# Shaping a minibinder for the secretory phospholipase A2 receptor

Our target is a C-type lectin domain of the secretory phospholipase A2 receptor from Pongo abelii: NSHICYQFNLLSSLSWSEAHSSCQMQGGALLSITDETEENFIREHMSSKTVEVWMGLNQLDEHAGWQWSDGTPLNYLNWSPEVNFEPFVEDHCGTFSSFIPSAWRSRDCASTLPYVCK

Our starting design is an 86-residue minibinder: SRFKRFEIKARLKVKLEDLEVPGFTRVKGPGKVYFLPAGKNPNIDFAMVIPDPDDPTLATIIVLAKSEEDVKEVLKLLEEQIEILQ

The two are predicted to dock like this:
């Protein structure tokens, strides 16, 4: 809804798990995007910047496949048609990129990136 | 090993919203649909189906998979719903 508060941590650089813990310590969770309206809102807040941020999207649970870390049902996706996997990486986590129209990419969860809490 | 990106051109025999891949979860996106294995799959990460902007019966199917053989498994599950073009 329009009353959701987001924290854009654009000057930080943390692994996915560190970002996840950071959001939890603040009483929130890593960003989940549930529909196109929410995605447009996030994109507008980041459109003037060239950044890639962690979202809560991850494959860390070997039995669940892709899921949001906040437990939100996975009913919406927008991975880039140009999405590629990094070689020799076991675990991938999802990112939102401010500089492409289909904004979601996957990265090694151990990579360090800025992040957004919701 | 690593997932590779495979791209397949196809004609849809059903509407995009009715497309199904048995054993995969359908997830919608802006003007496209994704199919995810029920759990973490060692051979297939996901597939996405992107309709042609000018002809809604044409689509590009992108599969992130380990091999062409894994892609063929996905395409077999779609065989009655699509016609592969090239």
């Amino acid at each position: 809804n329009s009353h959701i508060c987001y924290q854009f941590n654009l000057l930080s650089s943390l692994s996915w798990s560190e970002a996840h813990s950071s959001c939890q310590m603040q009483g929130g969770a890593l960003l989940s995007i549930t529909d196109e309206t929410e995605e447009n809102f996030i994109r507008e807040h980041m459109s003037s910047k060239t950044v890639e941020v962690w979202m809560g999207l991850n494959q860390l649970d070997e039995h669940a496949g892709w899921q949001w870390s906040d437990g939100t049902p996975l009913n919406y996706l927008n991975w880039s048609p140009e999405v590629n996997f990094e070689p020799f990486v076991e675990d991938h986590c999802g990112t939102f990129s401010s500089f492409i129209p289909s904004a979601w990419r996957s990265r090694d969860c151990a990579s360090t990136l800025p992040y957004v809490c919701k | 090993s690593r997932f590779k990106r495979f791209e397949i051109k196809a004609r849809l025999k059903v509407k995009l919203e009715d497309l199904e891949v048995p054993g995969f979860t359908r997830v919608k996106g802006p003007g496209k649909v994704y199919f995810l294995p029920a759990g973490k799959n060692p051979n297939i990460d996901f597939a996405m189906v992107i309709p042609d902007p000018d002809d809604p019966t044409l689509a590009t199917i992108i599969v992130l998979a380990k091999s062409e053989e894994d892609v063929k498994e996905v395409l077999k599950l779609l065989e009655e719903q699509i016609e592969i073009l090239q």

The site is mostly loop, chiefly the target's stretch from Leu74 to Glu90, with Gln59 and Trp66 alongside. The binder's strands cover the target's Leu77, Trp79, Pro81 and Phe85 and form hydrogen bonds to the loop's backbone.

Every structure and every effect on binding here is computed, not measured. We compare each variant with the working design, meaning the best so far. Mutations are always in the binder.

## 1. Leucines in place of Lys28 and Ile62

Lys28 makes a backbone-to-backbone hydrogen bond with the target's Leu77, and Ile62 rests on the target's Pro81. With leucine in place of each, predicted binding is greatly reduced. Both contacts survive, although the binder's Phe3 leaves the target's Phe85. The contacts hardly explain so large a drop, and we cannot assign it to either mutation.

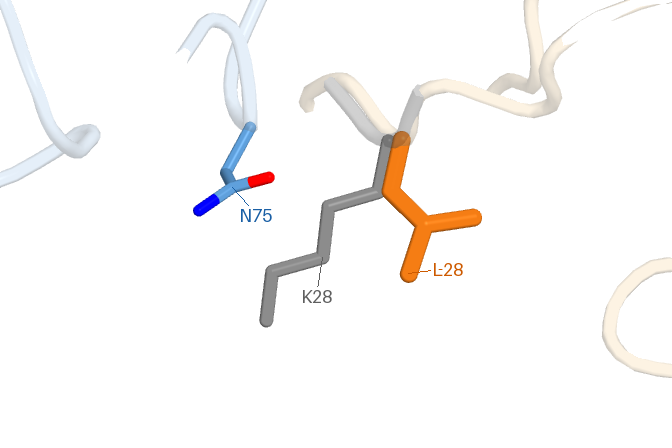
Leucine (orange, new) in place of Lys28 (gray, old), with the target's Asn75 (blue). The close-ups each come from a single predicted structure, whose polar contacts are dashed; the text counts only contacts that most of the models share.

## 2. Asparagine in place of Lys28, alanine in place of Asp45

Lys28 changes again, now alongside Asp45, which hydrogen-bonds to the target's Gln59 and Trp66 and lies against its Trp66 and Phe85. This variant is far inferior by the score. Asn28 keeps the backbone bond, but Ala45 has no lasting contact and the binder shifts. Losing the bonds at 45 is a plausible cause, though not one isolated here.

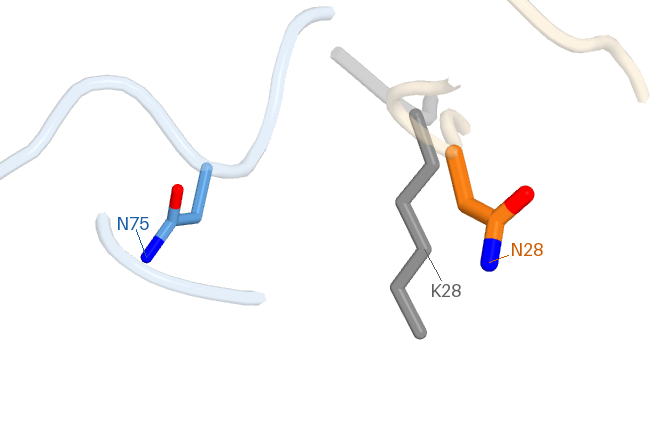
Asparagine in place of Lys28, with the target's Asn75.

## 3. Valine in place of Ile50

Ile50 also touches the target's Pro81, and valine trims it by one carbon. Predicted binding is essentially unchanged, so we keep isoleucine. Val50 no longer holds steady contact with the target, which suggests that this piece of packing is dispensable.

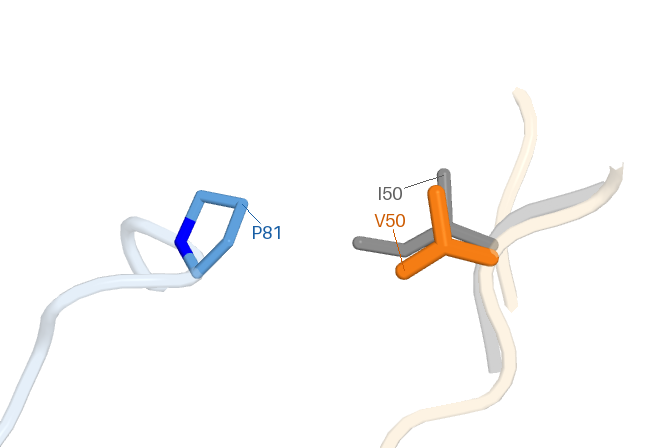
Valine in place of Ile50, with the target's Pro81.

## 4. Tryptophan in place of Tyr34

Tyr34, on the third strand, lies across the target's Leu77, Asn78 and Trp79 and hydrogen-bonds to the backbone of that Trp79. With tryptophan, predicted binding is sharply reduced. The binder can no longer be placed reliably, so we can only guess that the double ring is too bulky.

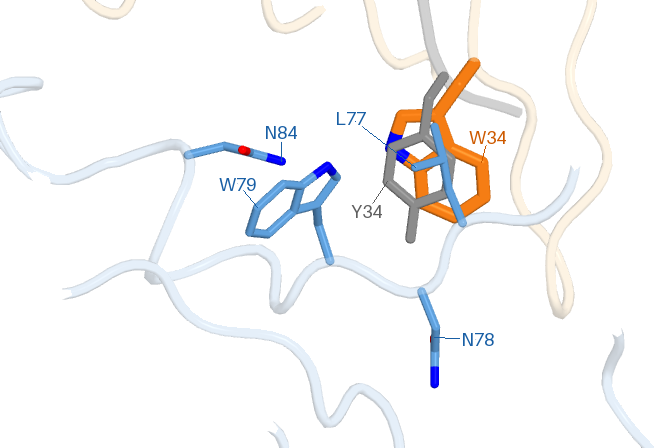
Tryptophan in place of Tyr34, with the target's Leu77, Asn78, Trp79 and Asn84.

## 5. Arginine in place of Lys28

Now Lys28, the backbone partner of the target's Leu77, changes alone and keeps its positive charge. Predicted binding is improved, and Arg28 enters the working design. The backbone bond persists, and the binder's Lys40 gains another with the target's Glu62. Arginine itself adds no contact, so the benefit may be indirect.

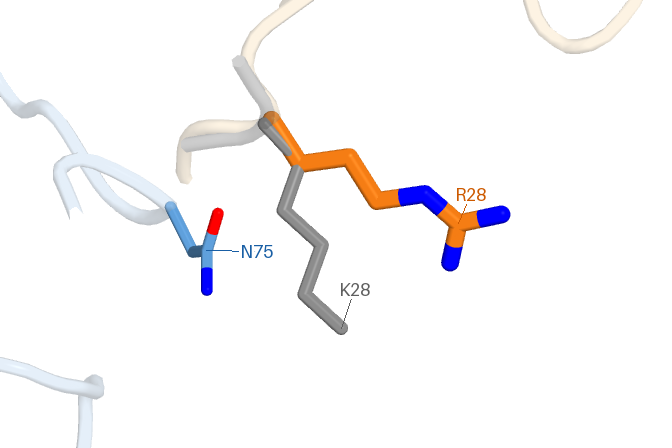
Arginine in place of Lys28, with the target's Asn75.

## 6. Proline in place of Gly39, isoleucine in place of Leu64

Gly39, in a loop, grazes the target's His63 to Gly65, while Leu64 sits against the target's Phe85. The pair leaves predicted binding about unchanged, and neither is kept. Pro39 settles on the target's His63 and Ile64 preserves leucine's contact. The binder's Arg5 loses a salt bridge to the target's Glu82, so gains and losses may cancel.

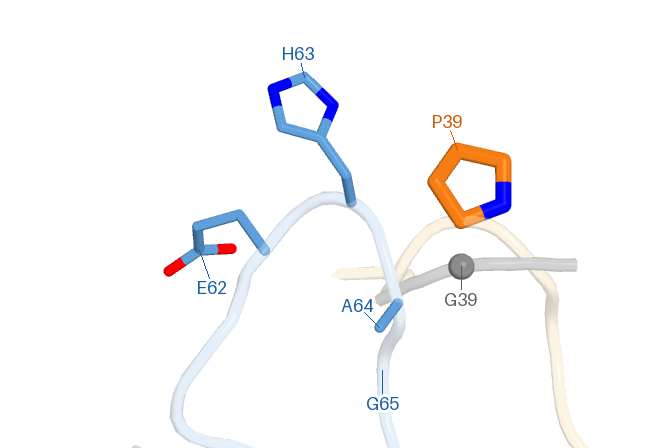
Proline in place of Gly39, with the target's Glu62 to Gly65.

## 7. Leucine in place of Arg5

Arg5, on the first strand, hydrogen-bonds to the backbone of the target's Pro81 and pairs with its Glu82. Leucine here is inferior by the score. It finds the target's Phe85, but a hydrocarbon side chain can replace neither polar interaction, which probably accounts for the decline.

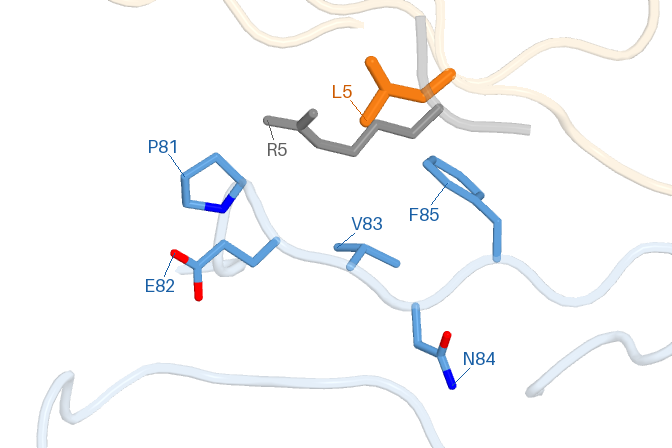
Leucine in place of Arg5, with the target's Pro81 to Phe85.

## 8. Methionine in place of Arg5

Methionine offers a longer, more flexible chain than leucine where Arg5 reaches the target's Pro81 and Glu82. Predicted binding is greatly reduced. Met5 likewise lies on the target's Phe85, and the binder's Asp45 loses its hydrogen bond to the target's Trp66. Flexibility seems no substitute for arginine's polar tip.

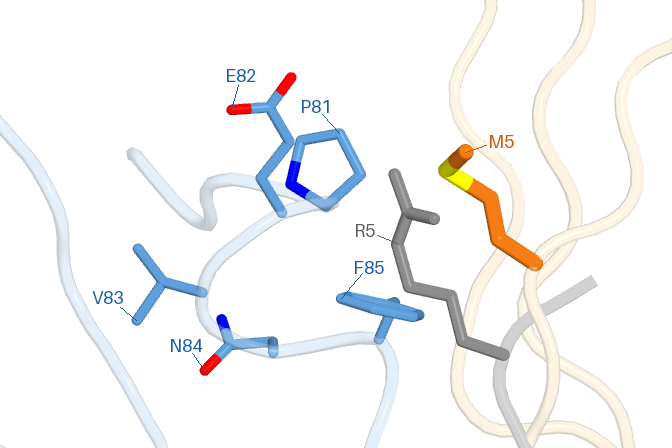
Methionine in place of Arg5, with the target's Pro81 to Phe85.

## 9. Methionine in place of Ser1

In the working design, Ser1 shares a backbone hydrogen bond with the target's Val89. With methionine, predicted binding is reduced. That bond disappears, and Met1 only brushes the target's Glu90. Perhaps the larger side chain keeps the end of the binder from tucking in.

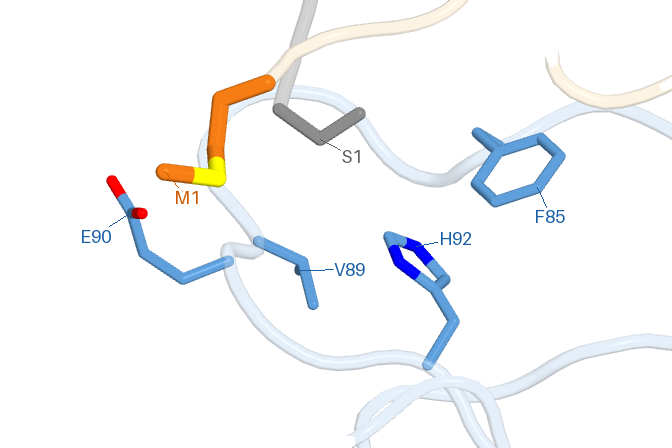
Methionine in place of Ser1, with the target's Phe85, Val89, Glu90 and His92.

## 10. Valine in place of Gly29

Gly29, on the second strand, makes only glancing contact with the target's Tyr76 and Leu77. The valine variant is far inferior by the score, and no trustworthy arrangement of the complex emerges. Glycine may allow a close approach, or a backbone shape, that a branched side chain prevents.

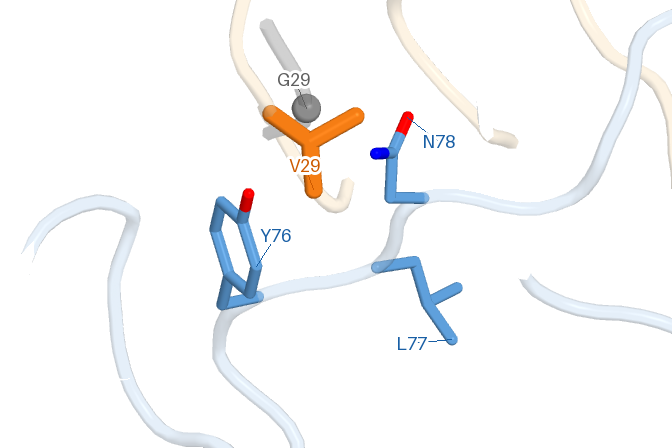
Valine in place of Gly29, overlaid on the earlier design's pose, with the target's Tyr76, Leu77 and Asn78.

## 11. Lysine in place of Arg28, glutamate in place of Gly39

Arg28 bonds through its backbone to the target's Leu77, and Gly39 skims the target's His63 to Gly65. After both mutations, predicted binding is reduced. Lys28 keeps the bond, and Glu39 scarcely meets the target. Variant 5 suggests that giving up arginine contributes, while glutamate's share is unknown.

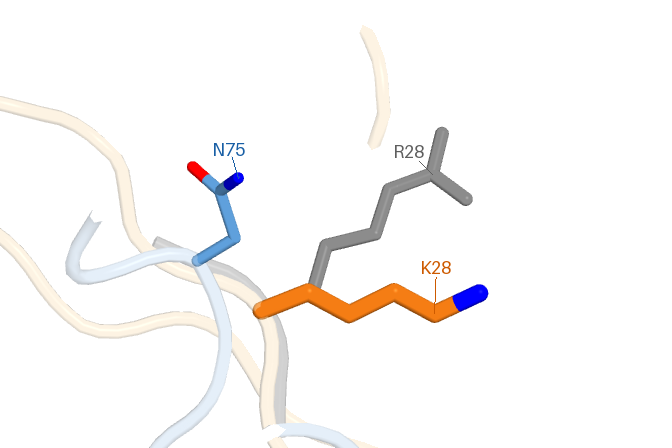
Lysine in place of Arg28, with the target's Asn75.

## 12. Phenylalanine in place of Lys32, tryptophan in place of Leu64

Lys32 hydrogen-bonds to the target's Asn78 and the backbone of its Trp79, and Leu64 meets the target's Phe85. With two aromatic replacements, the design is inferior by the score. Trp64 covers the target's Val83 and Phe85, but Phe32 forfeits both bonds. Those lost bonds, crowding at 64, or both could be responsible.

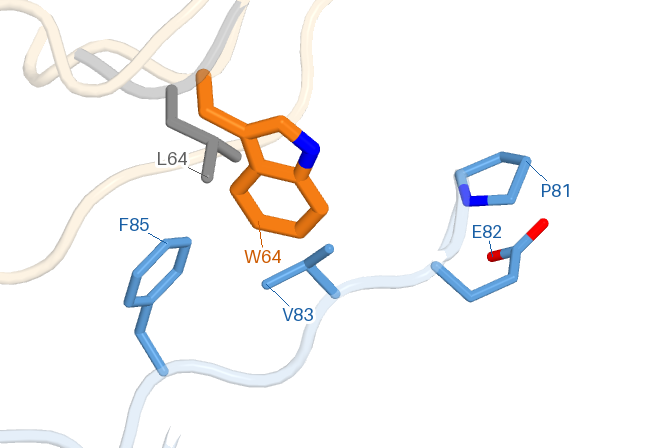
Tryptophan in place of Leu64, with the target's Pro81, Glu82, Val83 and Phe85.

## 13. Tyrosines in place of Arg2 and Val27

Arg2 leans on the target's Phe88, and Val27 fits against its Asn75, Tyr76 and Leu77. With tyrosine at both positions, predicted binding is steeply reduced. The binder's placement becomes too uncertain to read contacts. A ring may not fit where valine sat, but we cannot separate the mutations.

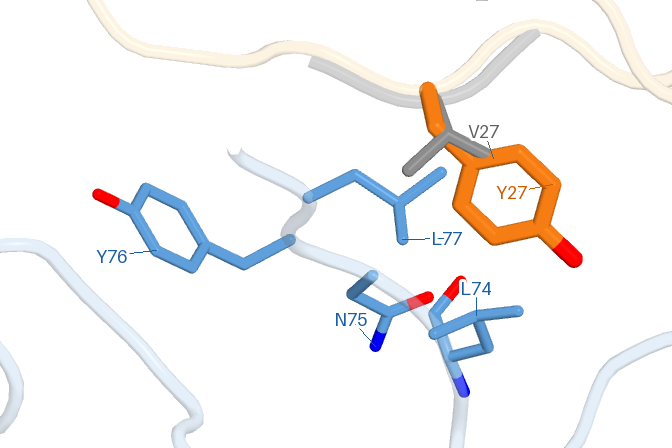
Tyrosine in place of Val27, overlaid on the earlier design's pose, with the target's Leu74 to Leu77.

## 14. Phenylalanine in place of Arg5

We return to Arg5, the polar partner of the target's Pro81 and Glu82, with an aromatic ring. The result is far inferior by the score. Phe5 touches the target's Pro81, Val83 and Phe85, yet as with leucine and methionine, nonpolar packing apparently cannot repay the lost polar bonding.

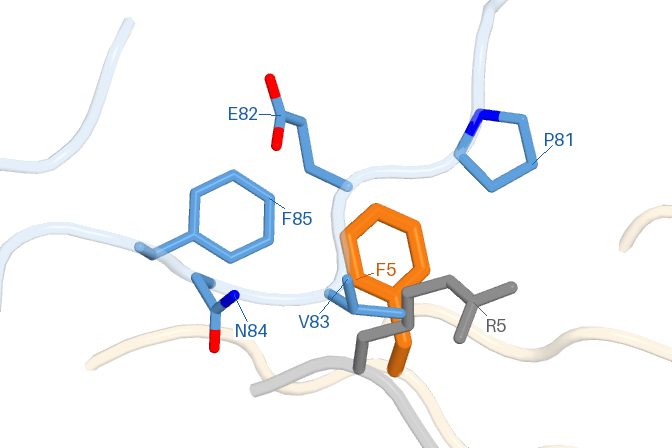
Phenylalanine in place of Arg5, with the target's Pro81 to Phe85.

## 15. Aspartate in place of Leu64

Leu64, on the fifth strand, presses against the target's Phe85. With aspartate, predicted binding is reduced. Asp64 hardly reaches that residue, and the binder's Phe46 and Ile50 lose contacts too. A short, charged group is probably a poor partner for this hydrophobic patch.

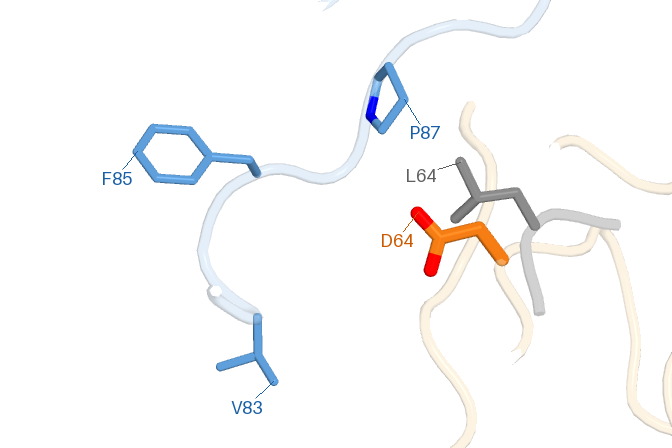
Aspartate in place of Leu64, with the target's Val83, Phe85 and Pro87.

## 16. Histidine in place of Tyr34, serine in place of Thr60

Tyr34 spans the target's Leu77 to Trp79 and bonds to the backbone there, whereas Thr60 has no regular partner on the target. This variant is superior by the score, and both mutations join the working design. His34 still meets the target's Leu77 and Trp79, without the hydrogen bond, and the binder's Met48 moves from the target's Pro81 to its Trp79. A smaller ring may fit better, consistent with variant 4, though Ser60 could also contribute.

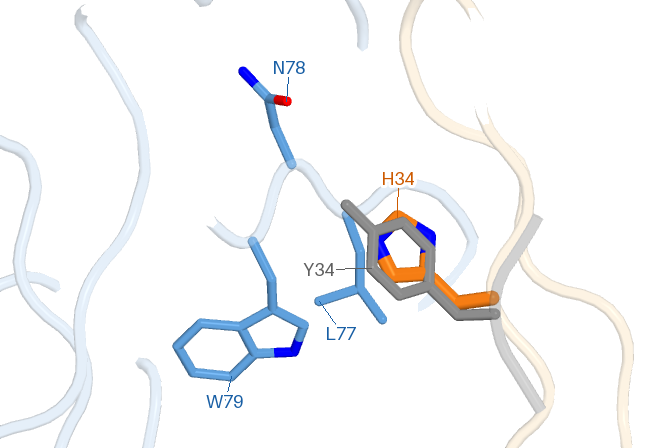
Histidine in place of Tyr34, with the target's Leu77, Asn78 and Trp79.

## 17. Asparagine in place of Asp45

Asp45 hydrogen-bonds to the target's Gln59 and Trp66 and touches its Phe85. Asparagine keeps the shape and removes the charge. Predicted binding is improved, and we carry Asn45 forward. The contacts stay the same, so they do not explain the gain. A neutral amide may be easier to bury beside aromatic rings.

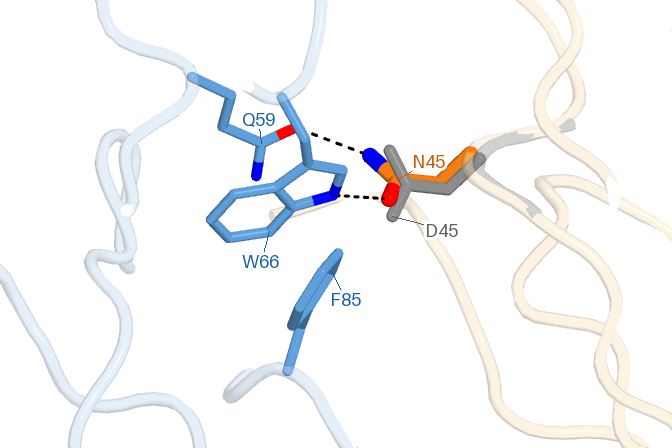
Asparagine in place of Asp45, with the target's Gln59, Trp66 and Phe85.

## 18. Serine in place of Asn45

Asn45 bridges the target's Gln59 and Trp66. With serine, also neutral but shorter, predicted binding is reduced. Ser45 retains the target's Trp66 and Phe85 but loses the bond to its Gln59, presumably for lack of reach.

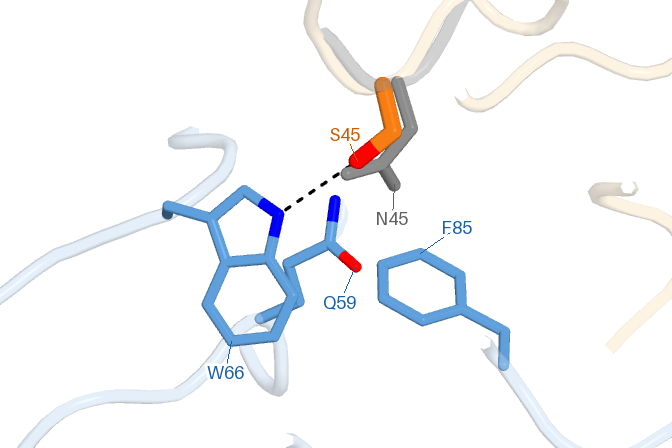
Serine in place of Asn45, with the target's Gln59, Trp66 and Phe85.

## What this target asks of a binder

The best design is variant 17, carrying Arg28, His34, Asn45 and Ser60. It is far superior to the start by the score, and its interface is predicted with confidence.

Its sequence is: SRFKRFEIKARLKVKLEDLEVPGFTRVRGPGKVHFLPAGKNPNINFAMVIPDPDDPTLASIIVLAKSEEDVKEVLKLLEEQIEILQ

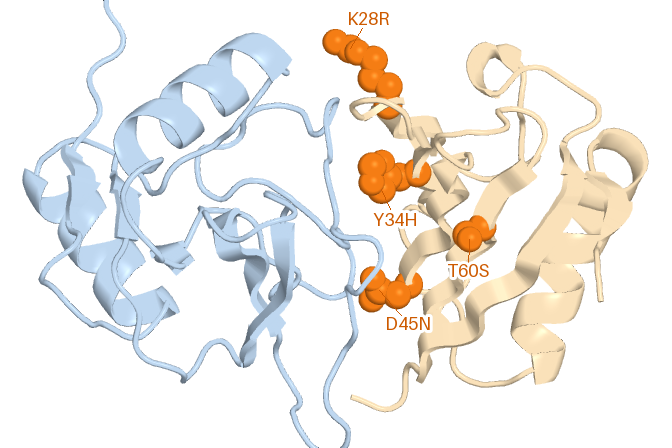
The final complex, with the target pale blue, the binder pale orange and side chains that differ from the start as orange spheres.

The predictions favor a binder that covers the target's Leu77, Trp79, Pro81 and Phe85 while hydrogen-bonding along that loop. On the binder, they favor arginine at 5, probably for its bond to the backbone of the target's Pro81, since the best design does without the salt bridge. At 45 they favor a neutral amide long enough to reach the target's Gln59 and Trp66. At 28, where the backbone makes the contact, arginine is preferred to lysine.

The best design also has a compact ring at 34, valine at 27 and a hydrogen-bonding lysine at 32, although the evidence for these rests largely on paired mutations. A medium-sized hydrophobic side chain at 64 appears to suit the target's Phe85, and small residues are favored at 1 and 29.

The predictions argue against nonpolar replacements at 5, aspartate at 64, a shorter side chain at 45 and added bulk at 1, 29 or 34. On this surface, extra hydrophobic contact does not appear to make up for losing a well-placed polar anchor.